Student: The target is a type II toxin-antitoxin system RelE/ParE family toxin from Micromonosporaceae.

Target sequence: MSWGTVELEPEVQEWLEELATVQFARVAFYIDLLANEGPLLGEPYTKQLDGKLRELRFHLERDAVRITYWIASGERIILLTAFRKTRDRETGEVKRARKALARCVAEMHTVEEEDEG

Starting binder: MTLDELVEKILFLLDEGNGEEEIEKLKEEYGDKVDYIISLKKKGMTFDEILIAAALNDEEQMKIVREFLKKNGLSDEDIEEIIEKVKKLL

Folding the sequences together gives this model.
């Protein structure tokens, strides 16, 4: 029984669909680990970036992978962006993840208000 | 800390470039294994190769590593190929 559920923003879903089968299995293992442990999953696999924004991290072969996420109410783990570092390119990834978080939070407030029936 | 957790932690500390203090703390707990793992990364070995190399002379750790890799989607044949590759690299 897992701690919570995982929801994928479209970027993460598309990123996962591009992976080879063995790479997908590796990523799925870490996503499942996060789902099973939730907020208790710590170093080395997670790191807080800014406020509610966190990242899940591990290696695919030689490449560092970073999947940003946040934990929403109702034990929901929402994966926002994915980045696979094959070279030293990190400029803008945290900023992009902050925008994705802000958009996700705004959409949830809108949905919750409409469901108050 | 499990061997896969130790290897990942070391690799991220190296990738970030600000991990000298944390690496010294790991050496206090895990001894020469930390320097060994660092040397393997510097040779360009992948995560799976480093994990297997760190377990090669420890039958109990190798059993744990095989199970971990199988959960990560590798077949027994995949794992044996990596073991053979690692033995040639060392």
């Amino acid at each position: 029984m897992s701690w919570g559920t995982v929801e994928l923003e479209p970027e993460v879903q598309e990123w996962l669909e591009e992976l080879a089968t063995v790479q997908f299995a590796r990523v799925a293992f870490y996503i499942d680990l996060l789902a099973n442990e939730g907020p208790l999953l710590g170093e080395p696999y997670t790191k807080q970036l800014d406020g509610k924004l966190r990242e899940l991290r591990f290696h695919l072969e030689r490449d560092a992978v970073r999947i940003t996420y946040w934990i929403a109410s109702g034990e929901r783990i929402i994966l926002l962006t994915a980045f696979r570092k094959t070279r030293d390119r990190e400029t803008g990834e945290v900023k992009r993840a902050r925008k994705a978080l802000a958009r996700c939070v705004a959409e949830m407030h809108t949905v919750e208000e409409e469901d108050e029936g | 800390m499990t061997l896969d957790e130790l290897v990942e932690k070391i690799l991220f500390l190296l990738d970030e470039g600000n991990g000298e203090e944390e690496i010294e703390k790991l050496k206090e707990e895990y001894g020469d294994k930390v320097d060994y793992i660092i040397s393997l990364k510097k040779k360009g070995m992948t995560f799976d190769e480093i994990l297997i190399a760190a377990a090669l002379n420890d039958e109990e750790q190798m059993k744990i590593v095989r199970e971990f890799l199988k959960k990560n989607g590798l077949s027994d044949e995949d794992i044996e190929e990596i073991i053979e590759k690692v033995k040639k690299l060392l």

Tutor: Every structure and outcome we discuss is a computed prediction, not an experimental measurement.

Student: What happens with binder swaps Glu8→Asp, Leu69→Arg and Leu74→Ala?

Tutor: Glu8 lies against target Pro44, Tyr45, Phe58 and His59, hydrogen-bonding to His59. Both leucines graze target Arg26, and Leu74 also Val22. This candidate is predicted to bind worse. Asp8 keeps only a His59 bond, Ala74 loses contact, and Arg69 puts positive charge beside Arg26. Lost packing and repulsion could both contribute.

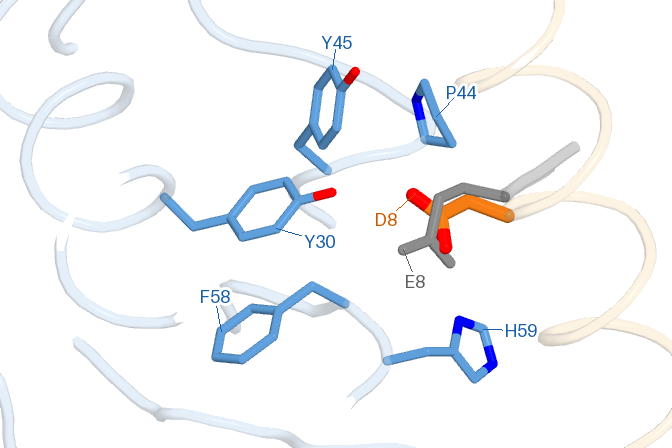
Glu8→Asp, with the old side chain gray, the new orange, and target residues including Tyr45 and His59 blue. The close-ups each come from a single predicted structure, whose polar contacts are dashed; the description keeps to bonds found in a majority of the models.

Student: What about Glu5→Gln, in the first helix?

Tutor: Glu5 rests on target Pro44 and Tyr45. Predicted affinity is about the same, so the starting design stays. Gln5 retains the Tyr45 contact, suggesting the charge is dispensable.

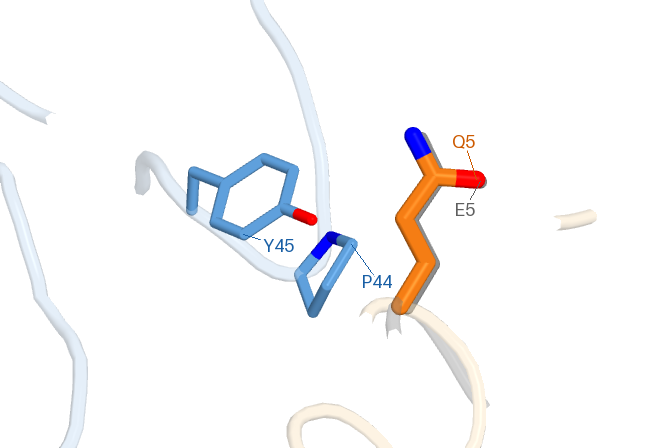
Glu5→Gln beside target Pro44 and Tyr45.

Student: And Glu8→His?

Tutor: Glu8 spans the target patch from Pro44 to His59. The modelled interface holds level. His8 trades the His59 bonds for hydrogen bonds to target Tyr30 and the backbone of Pro44 and Arg57, while binder Glu5 and Phe12 lose some packing. Gains and losses may cancel.

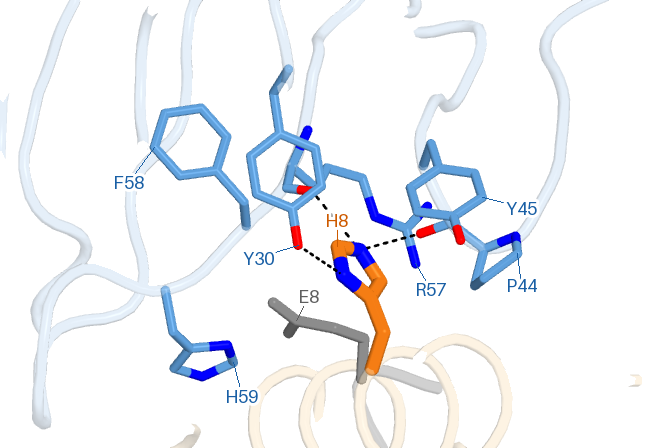
Glu8→His among target Tyr30, Pro44, Arg57 and His59.

Student: How do Phe12→Asp, Leu26→Ile, Glu29→Asp and Thr46→Pro fare?

Tutor: Phe12 covers target Arg57, Phe58, His59 and Ala64, and loop residue Thr46 meets target Glu61 and Arg62. The other two make no lasting contact. Predicted affinity is far lower, and no reliable bound arrangement emerges. Proline might distort the loop, but no swap can be singled out.

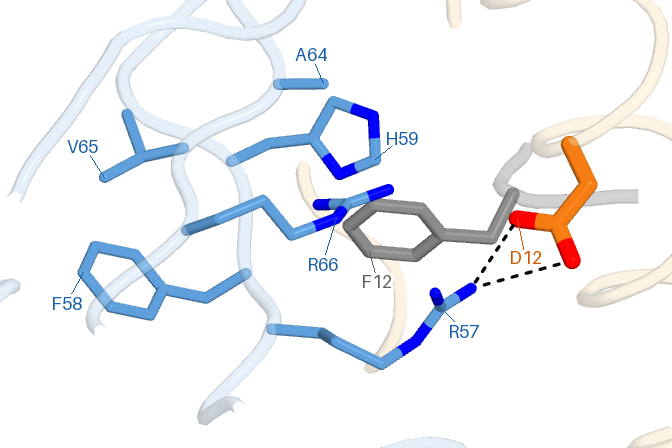
Phe12→Asp near target Arg57, Phe58, His59 and Ala64.

Student: What does Lys71→Trp do?

Tutor: Lys71, in the fifth helix, leans on target Phe29. The candidate is predicted to bind more weakly. Tryptophan hardly reaches Phe29, perhaps because its rigid ring cannot settle where the flexible lysine lies.

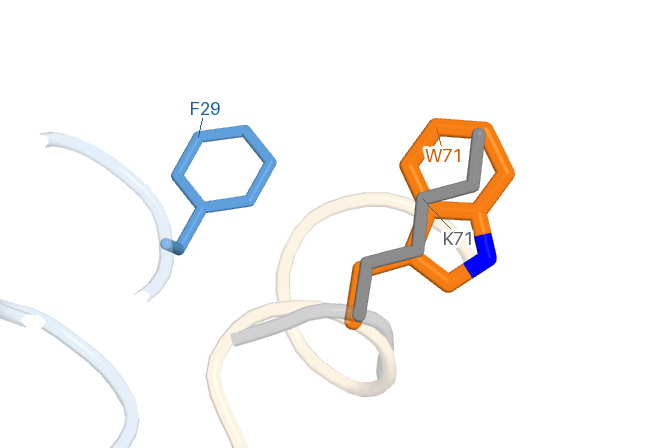
Lys71→Trp beside target Phe29.

Student: Suppose we combine Phe12→Asn, Thr46→Ser and Asp48→Glu.

Tutor: Phe12 covers the target's Arg57 to His59 strand, Thr46 meets its Glu61 and Arg62, and Asp48 forms a salt bridge with its Arg26. Predicted binding is essentially unchanged. Asn12 hydrogen-bonds to target Arg66 and the Pro44 backbone, Ser46 preserves the loop contacts, and Glu48 keeps the bridge while bonding to the Glu61 backbone. Polar contacts may offset lost aromatic packing.

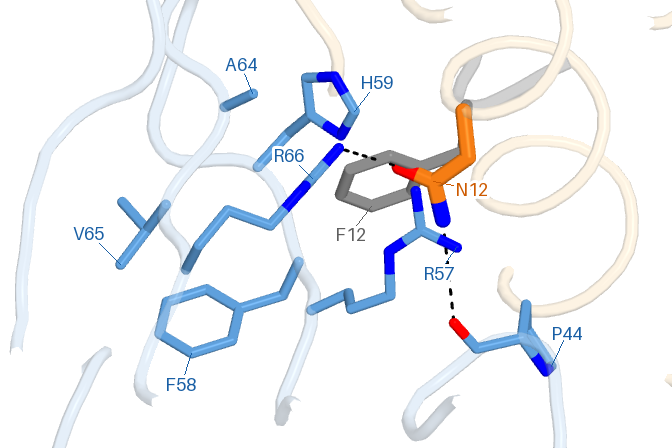
Phe12→Asn with target Pro44, Arg57 and Arg66.

Student: And Glu8→Ser, Phe12→Met, Asp15→Gly and Gly44→Pro?

Tutor: The first three all contact target His59, while Gly44's backbone hydrogen-bonds to target Arg62. By the model, this candidate is much less likely to bind. There is no dependable structure to inspect, though glycine could loosen the helix and proline could strain the loop.

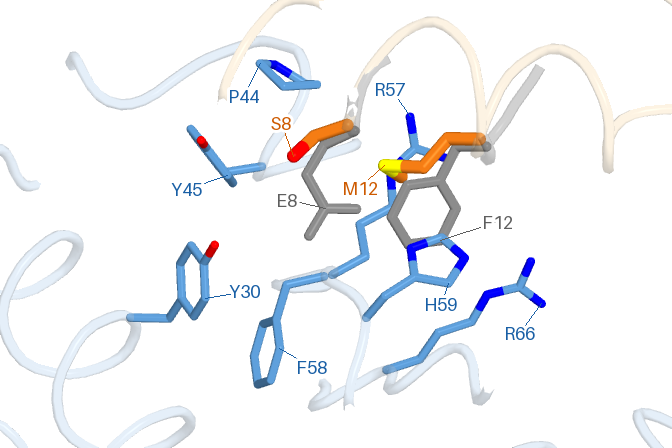
Phe12→Met and Glu8→Ser laid onto the earlier design's pose, near target Tyr45, Phe58 and His59.

Student: What about Asp4→Glu, Met45→Phe and Leu74→Arg?

Tutor: Asp4 hydrogen-bonds to target Tyr45, Met45 skims target Arg62, and Leu74 skims target Val22 and Arg26. The modelled interface improves, making this the best design so far. Arg74 rests against Val22 and forms a salt bridge with target Glu61, while Glu4 and Phe45 make only glancing contacts. The bridge may help, but its effect isn't isolated.

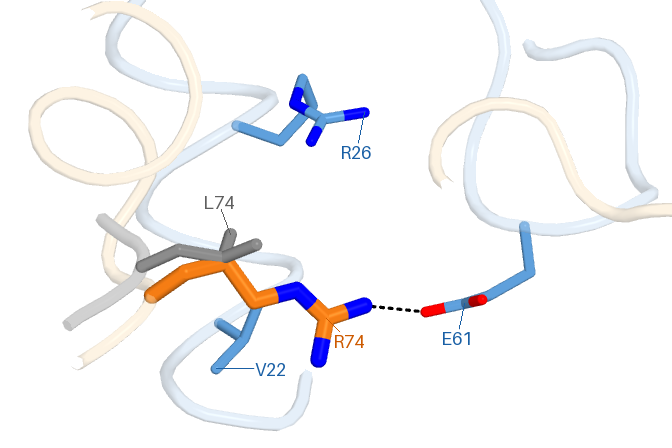
Leu74→Arg near target Val22, Arg26 and Glu61.

Student: On that background, what does Glu8→Asn do?

Tutor: Glu8 now contacts target Pro44, Phe58 and His59. The candidate is predicted to bind more tightly, and Asn8 is carried forward. It keeps just a His59 hydrogen bond, but binder Glu4 gains bonds to target Tyr30 and Tyr45. A shorter, neutral neighbour one helical turn away may let Glu4 settle there.

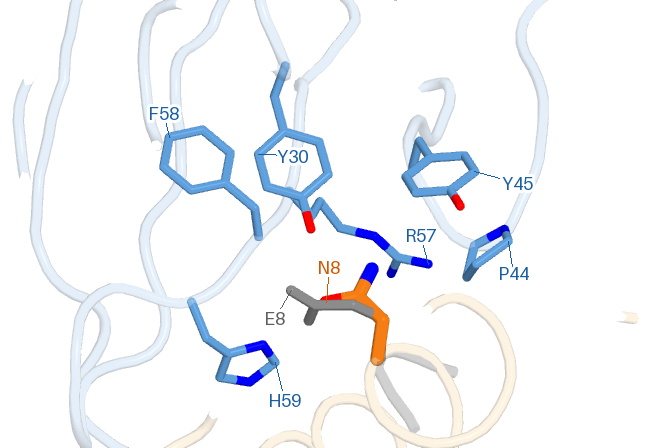
Glu8→Asn among target Tyr30, Tyr45 and His59.

Student: How about Glu4→Arg, Lys9→Gln and Phe68→Ile?

Tutor: Glu4 bonds to those two tyrosines, Lys9 touches target Pro44, and Phe68 lies against target Arg26 and Phe29. The modelled interface deteriorates sharply, leaving no trustworthy placement of the binder. Reversing Glu4's charge and removing Phe68's ring are both plausible causes.

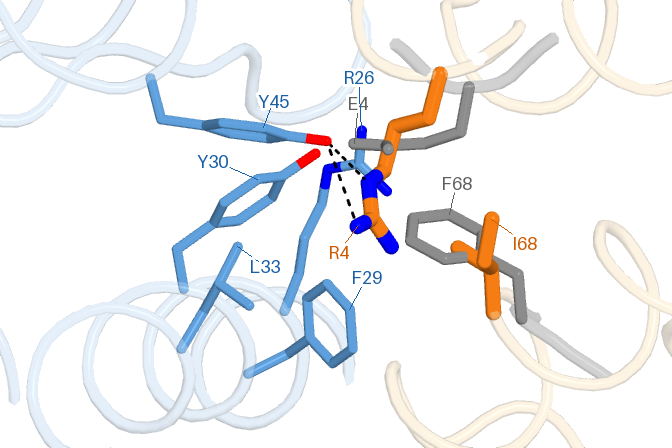
Glu4→Arg and Phe68→Ile with target Arg26, Phe29, Tyr30 and Tyr45.

Student: And Glu5→Gln, Thr46→Ser, Phe68→Tyr and Lys71→Ala?

Tutor: Glu5 touches the target's Tyr45, Thr46 its Glu61 and Arg62, Phe68 its Arg26 and Phe29, and Lys71 its Phe29. Predicted affinity is higher, so all four join the best design so far. Those contacts persist, while Tyr68 adds hydrogen bonds to target Arg26 and Tyr30, Gln5 bonds to Tyr45, and binder Glu49 pairs with Arg62, though binder Lys85 brings like charge nearby. Tyrosine's hydroxyl plausibly helps, but the credit belongs to the set.

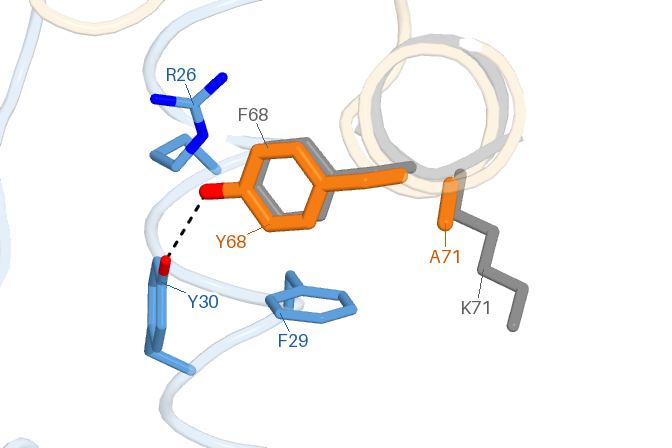
Phe68→Tyr and Lys71→Ala beside target Arg26, Phe29 and Tyr30.

Student: What comes of Glu16→Asp?

Tutor: Glu16 forms salt bridges with target Lys47 and Arg57. Predicted affinity hardly moves, and the swap isn't kept. Asp16 pairs with target Arg57 and Arg66 while approaching target Glu90, so this basic patch seems to accept either acid.

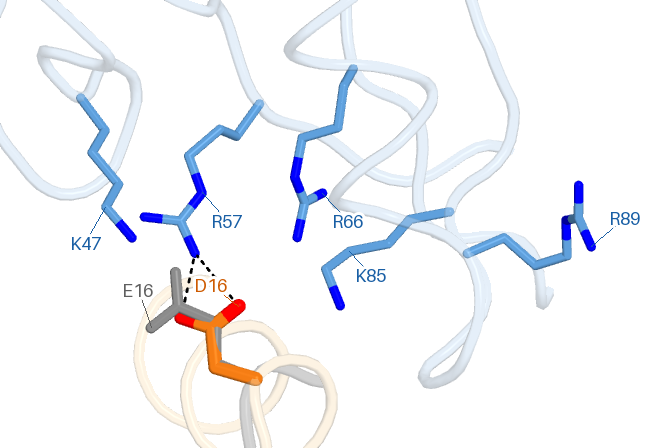
Glu16→Asp among target Lys47, Arg57 and Arg66.

Student: What if Glu16→Asp comes with Asp48→Glu, Tyr68→Phe and Leu69→Ile?

Tutor: Glu16 pairs with target Lys47 and Arg57. Asp48, Tyr68 and, faintly, Leu69 meet target Arg26, with Tyr68 also on Phe29 and Tyr30. This candidate is predicted to bind far worse. Glu48 keeps its bridge, but Asp16 loses both, Phe68 retains only Phe29, Ile69 loses contact, and binder Asn8 loses its bond to target His59. The damage may be cumulative.

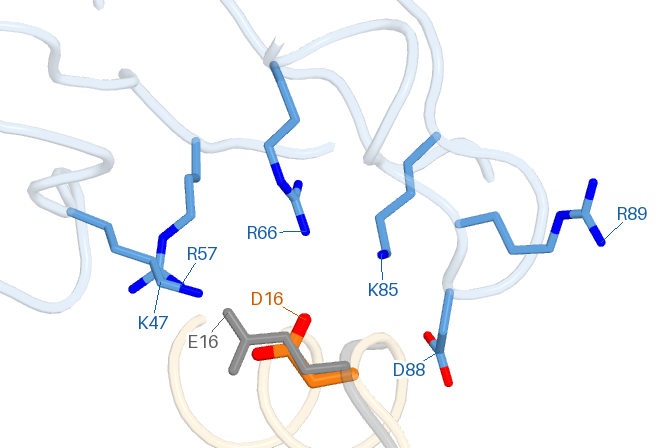
Glu16→Asp near target Lys47, Arg57, Arg66 and Asp88.

Student: And Arg74→Leu?

Tutor: Arg74 now just rests on target Val22. The modelled interface is about as good, and arginine stays. Leu74 only brushes target Val22 and Arg26, which suggests this design depends little on that arginine.

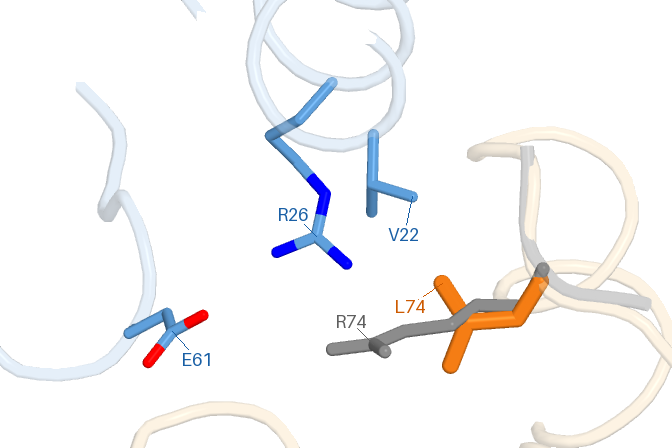
Arg74→Leu beside target Val22, Arg26 and Glu61.

Student: How do Glu16→Asp, Phe47→Pro, Asp48→Glu and Tyr68→Phe fare?

Tutor: Phe47, in the fourth helix, touches target His59 and bonds backbone to backbone with target Glu61. The acids hold their salt bridges, and Tyr68 its hydrogen bonds. The candidate is predicted to bind much more weakly. Pro47, which has no amide hydrogen, loses the backbone bond. Phe68 keeps only target Phe29, Asp16 only target Arg57, and Glu48 still pairs with target Arg26. Both sharply weakened candidates with Phe68 point toward the missing hydroxyl, but they share the acid swaps too.

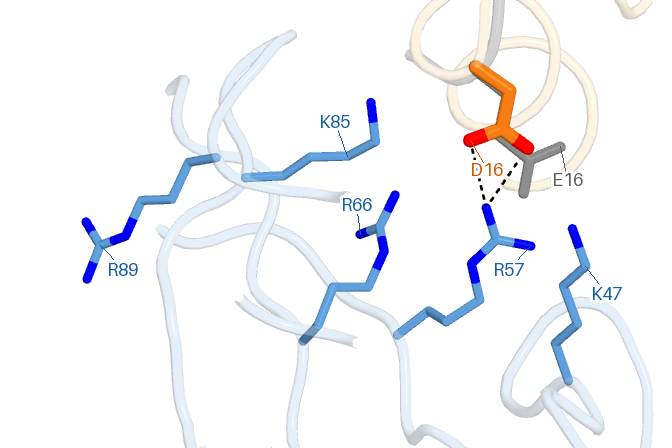
Glu16→Asp with target Lys47, Arg57 and Arg66.

Student: What about Arg74→His?

Tutor: Arg74 lies against target Val22. Predicted binding stays level, so the swap is dropped. Histidine makes the same contact, consistent with a tolerant loop position.

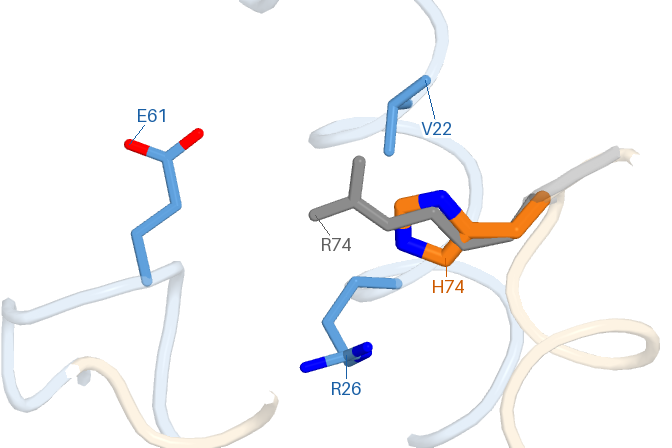
Arg74→His near target Val22, Arg26 and Glu61.

Student: And Phe12→Val?

Tutor: Phe12 covers target Pro44, Arg57, Phe58 and His59. By the model, the candidate is about equally likely to bind, and phenylalanine stays. Val12 touches only Arg57, and binder Asn8 loses its His59 bond. Binder Asn8 and Lys9 gain contact with Pro44, which may compensate.

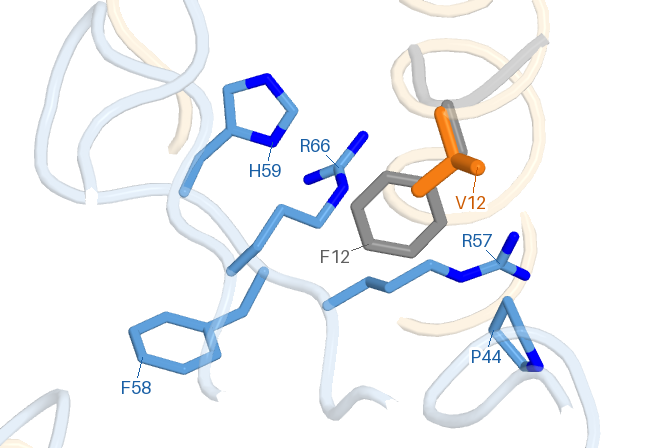
Phe12→Val among target Pro44, Arg57, Phe58 and His59.

Student: Which design comes out best overall?

Tutor: The one carrying Asp4→Glu, Glu5→Gln, Glu8→Asn, Met45→Phe, Thr46→Ser, Phe68→Tyr, Lys71→Ala and Leu74→Arg. It is predicted to bind far better than the start, with a confidently modelled interface.

Final binder: MTLEQLVNKILFLLDEGNGEEEIEKLKEEYGDKVDYIISLKKKGFSFDEILIAAALNDEEQMKIVREYLKANGRSDEDIEEIIEKVKKLL

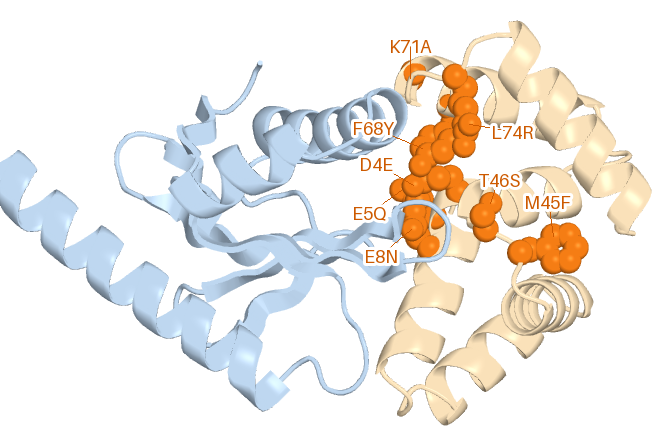
The final complex, with the target pale blue, the binder pale orange and changed side chains as orange spheres.

Student: So what does this target want from a binder?

Tutor: On the binder's first helix, the predictions favor hydrogen-bonding side chains: Glu4, Gln5 and Asn8 facing target Tyr30, Tyr45 and His59. Only Asn8 shows a gain as a lone swap. Binder Leu11 and Asp15 also meet His59, and an acid at 16 suits the basic patch around target Arg57.

In the middle, the favored design keeps backbone bonds from Gly44 and Phe47 to target Arg62 and Glu61, with acids at 48 and 49 pairing with target Arg26 and Arg62. On the fifth helix, Tyr68 offers both a ring and a hydroxyl to target Arg26, Phe29 and Tyr30, supported by Ala71 and Asn72. Binder positions 12 and 74 tolerate several side chains.

The predictions disfavor tryptophan at 71. Less certainly, since they appear only in combinations, they also disfavor proline at 44, 46 or 47, arginine at 4 or 69, and removing Tyr68's hydroxyl.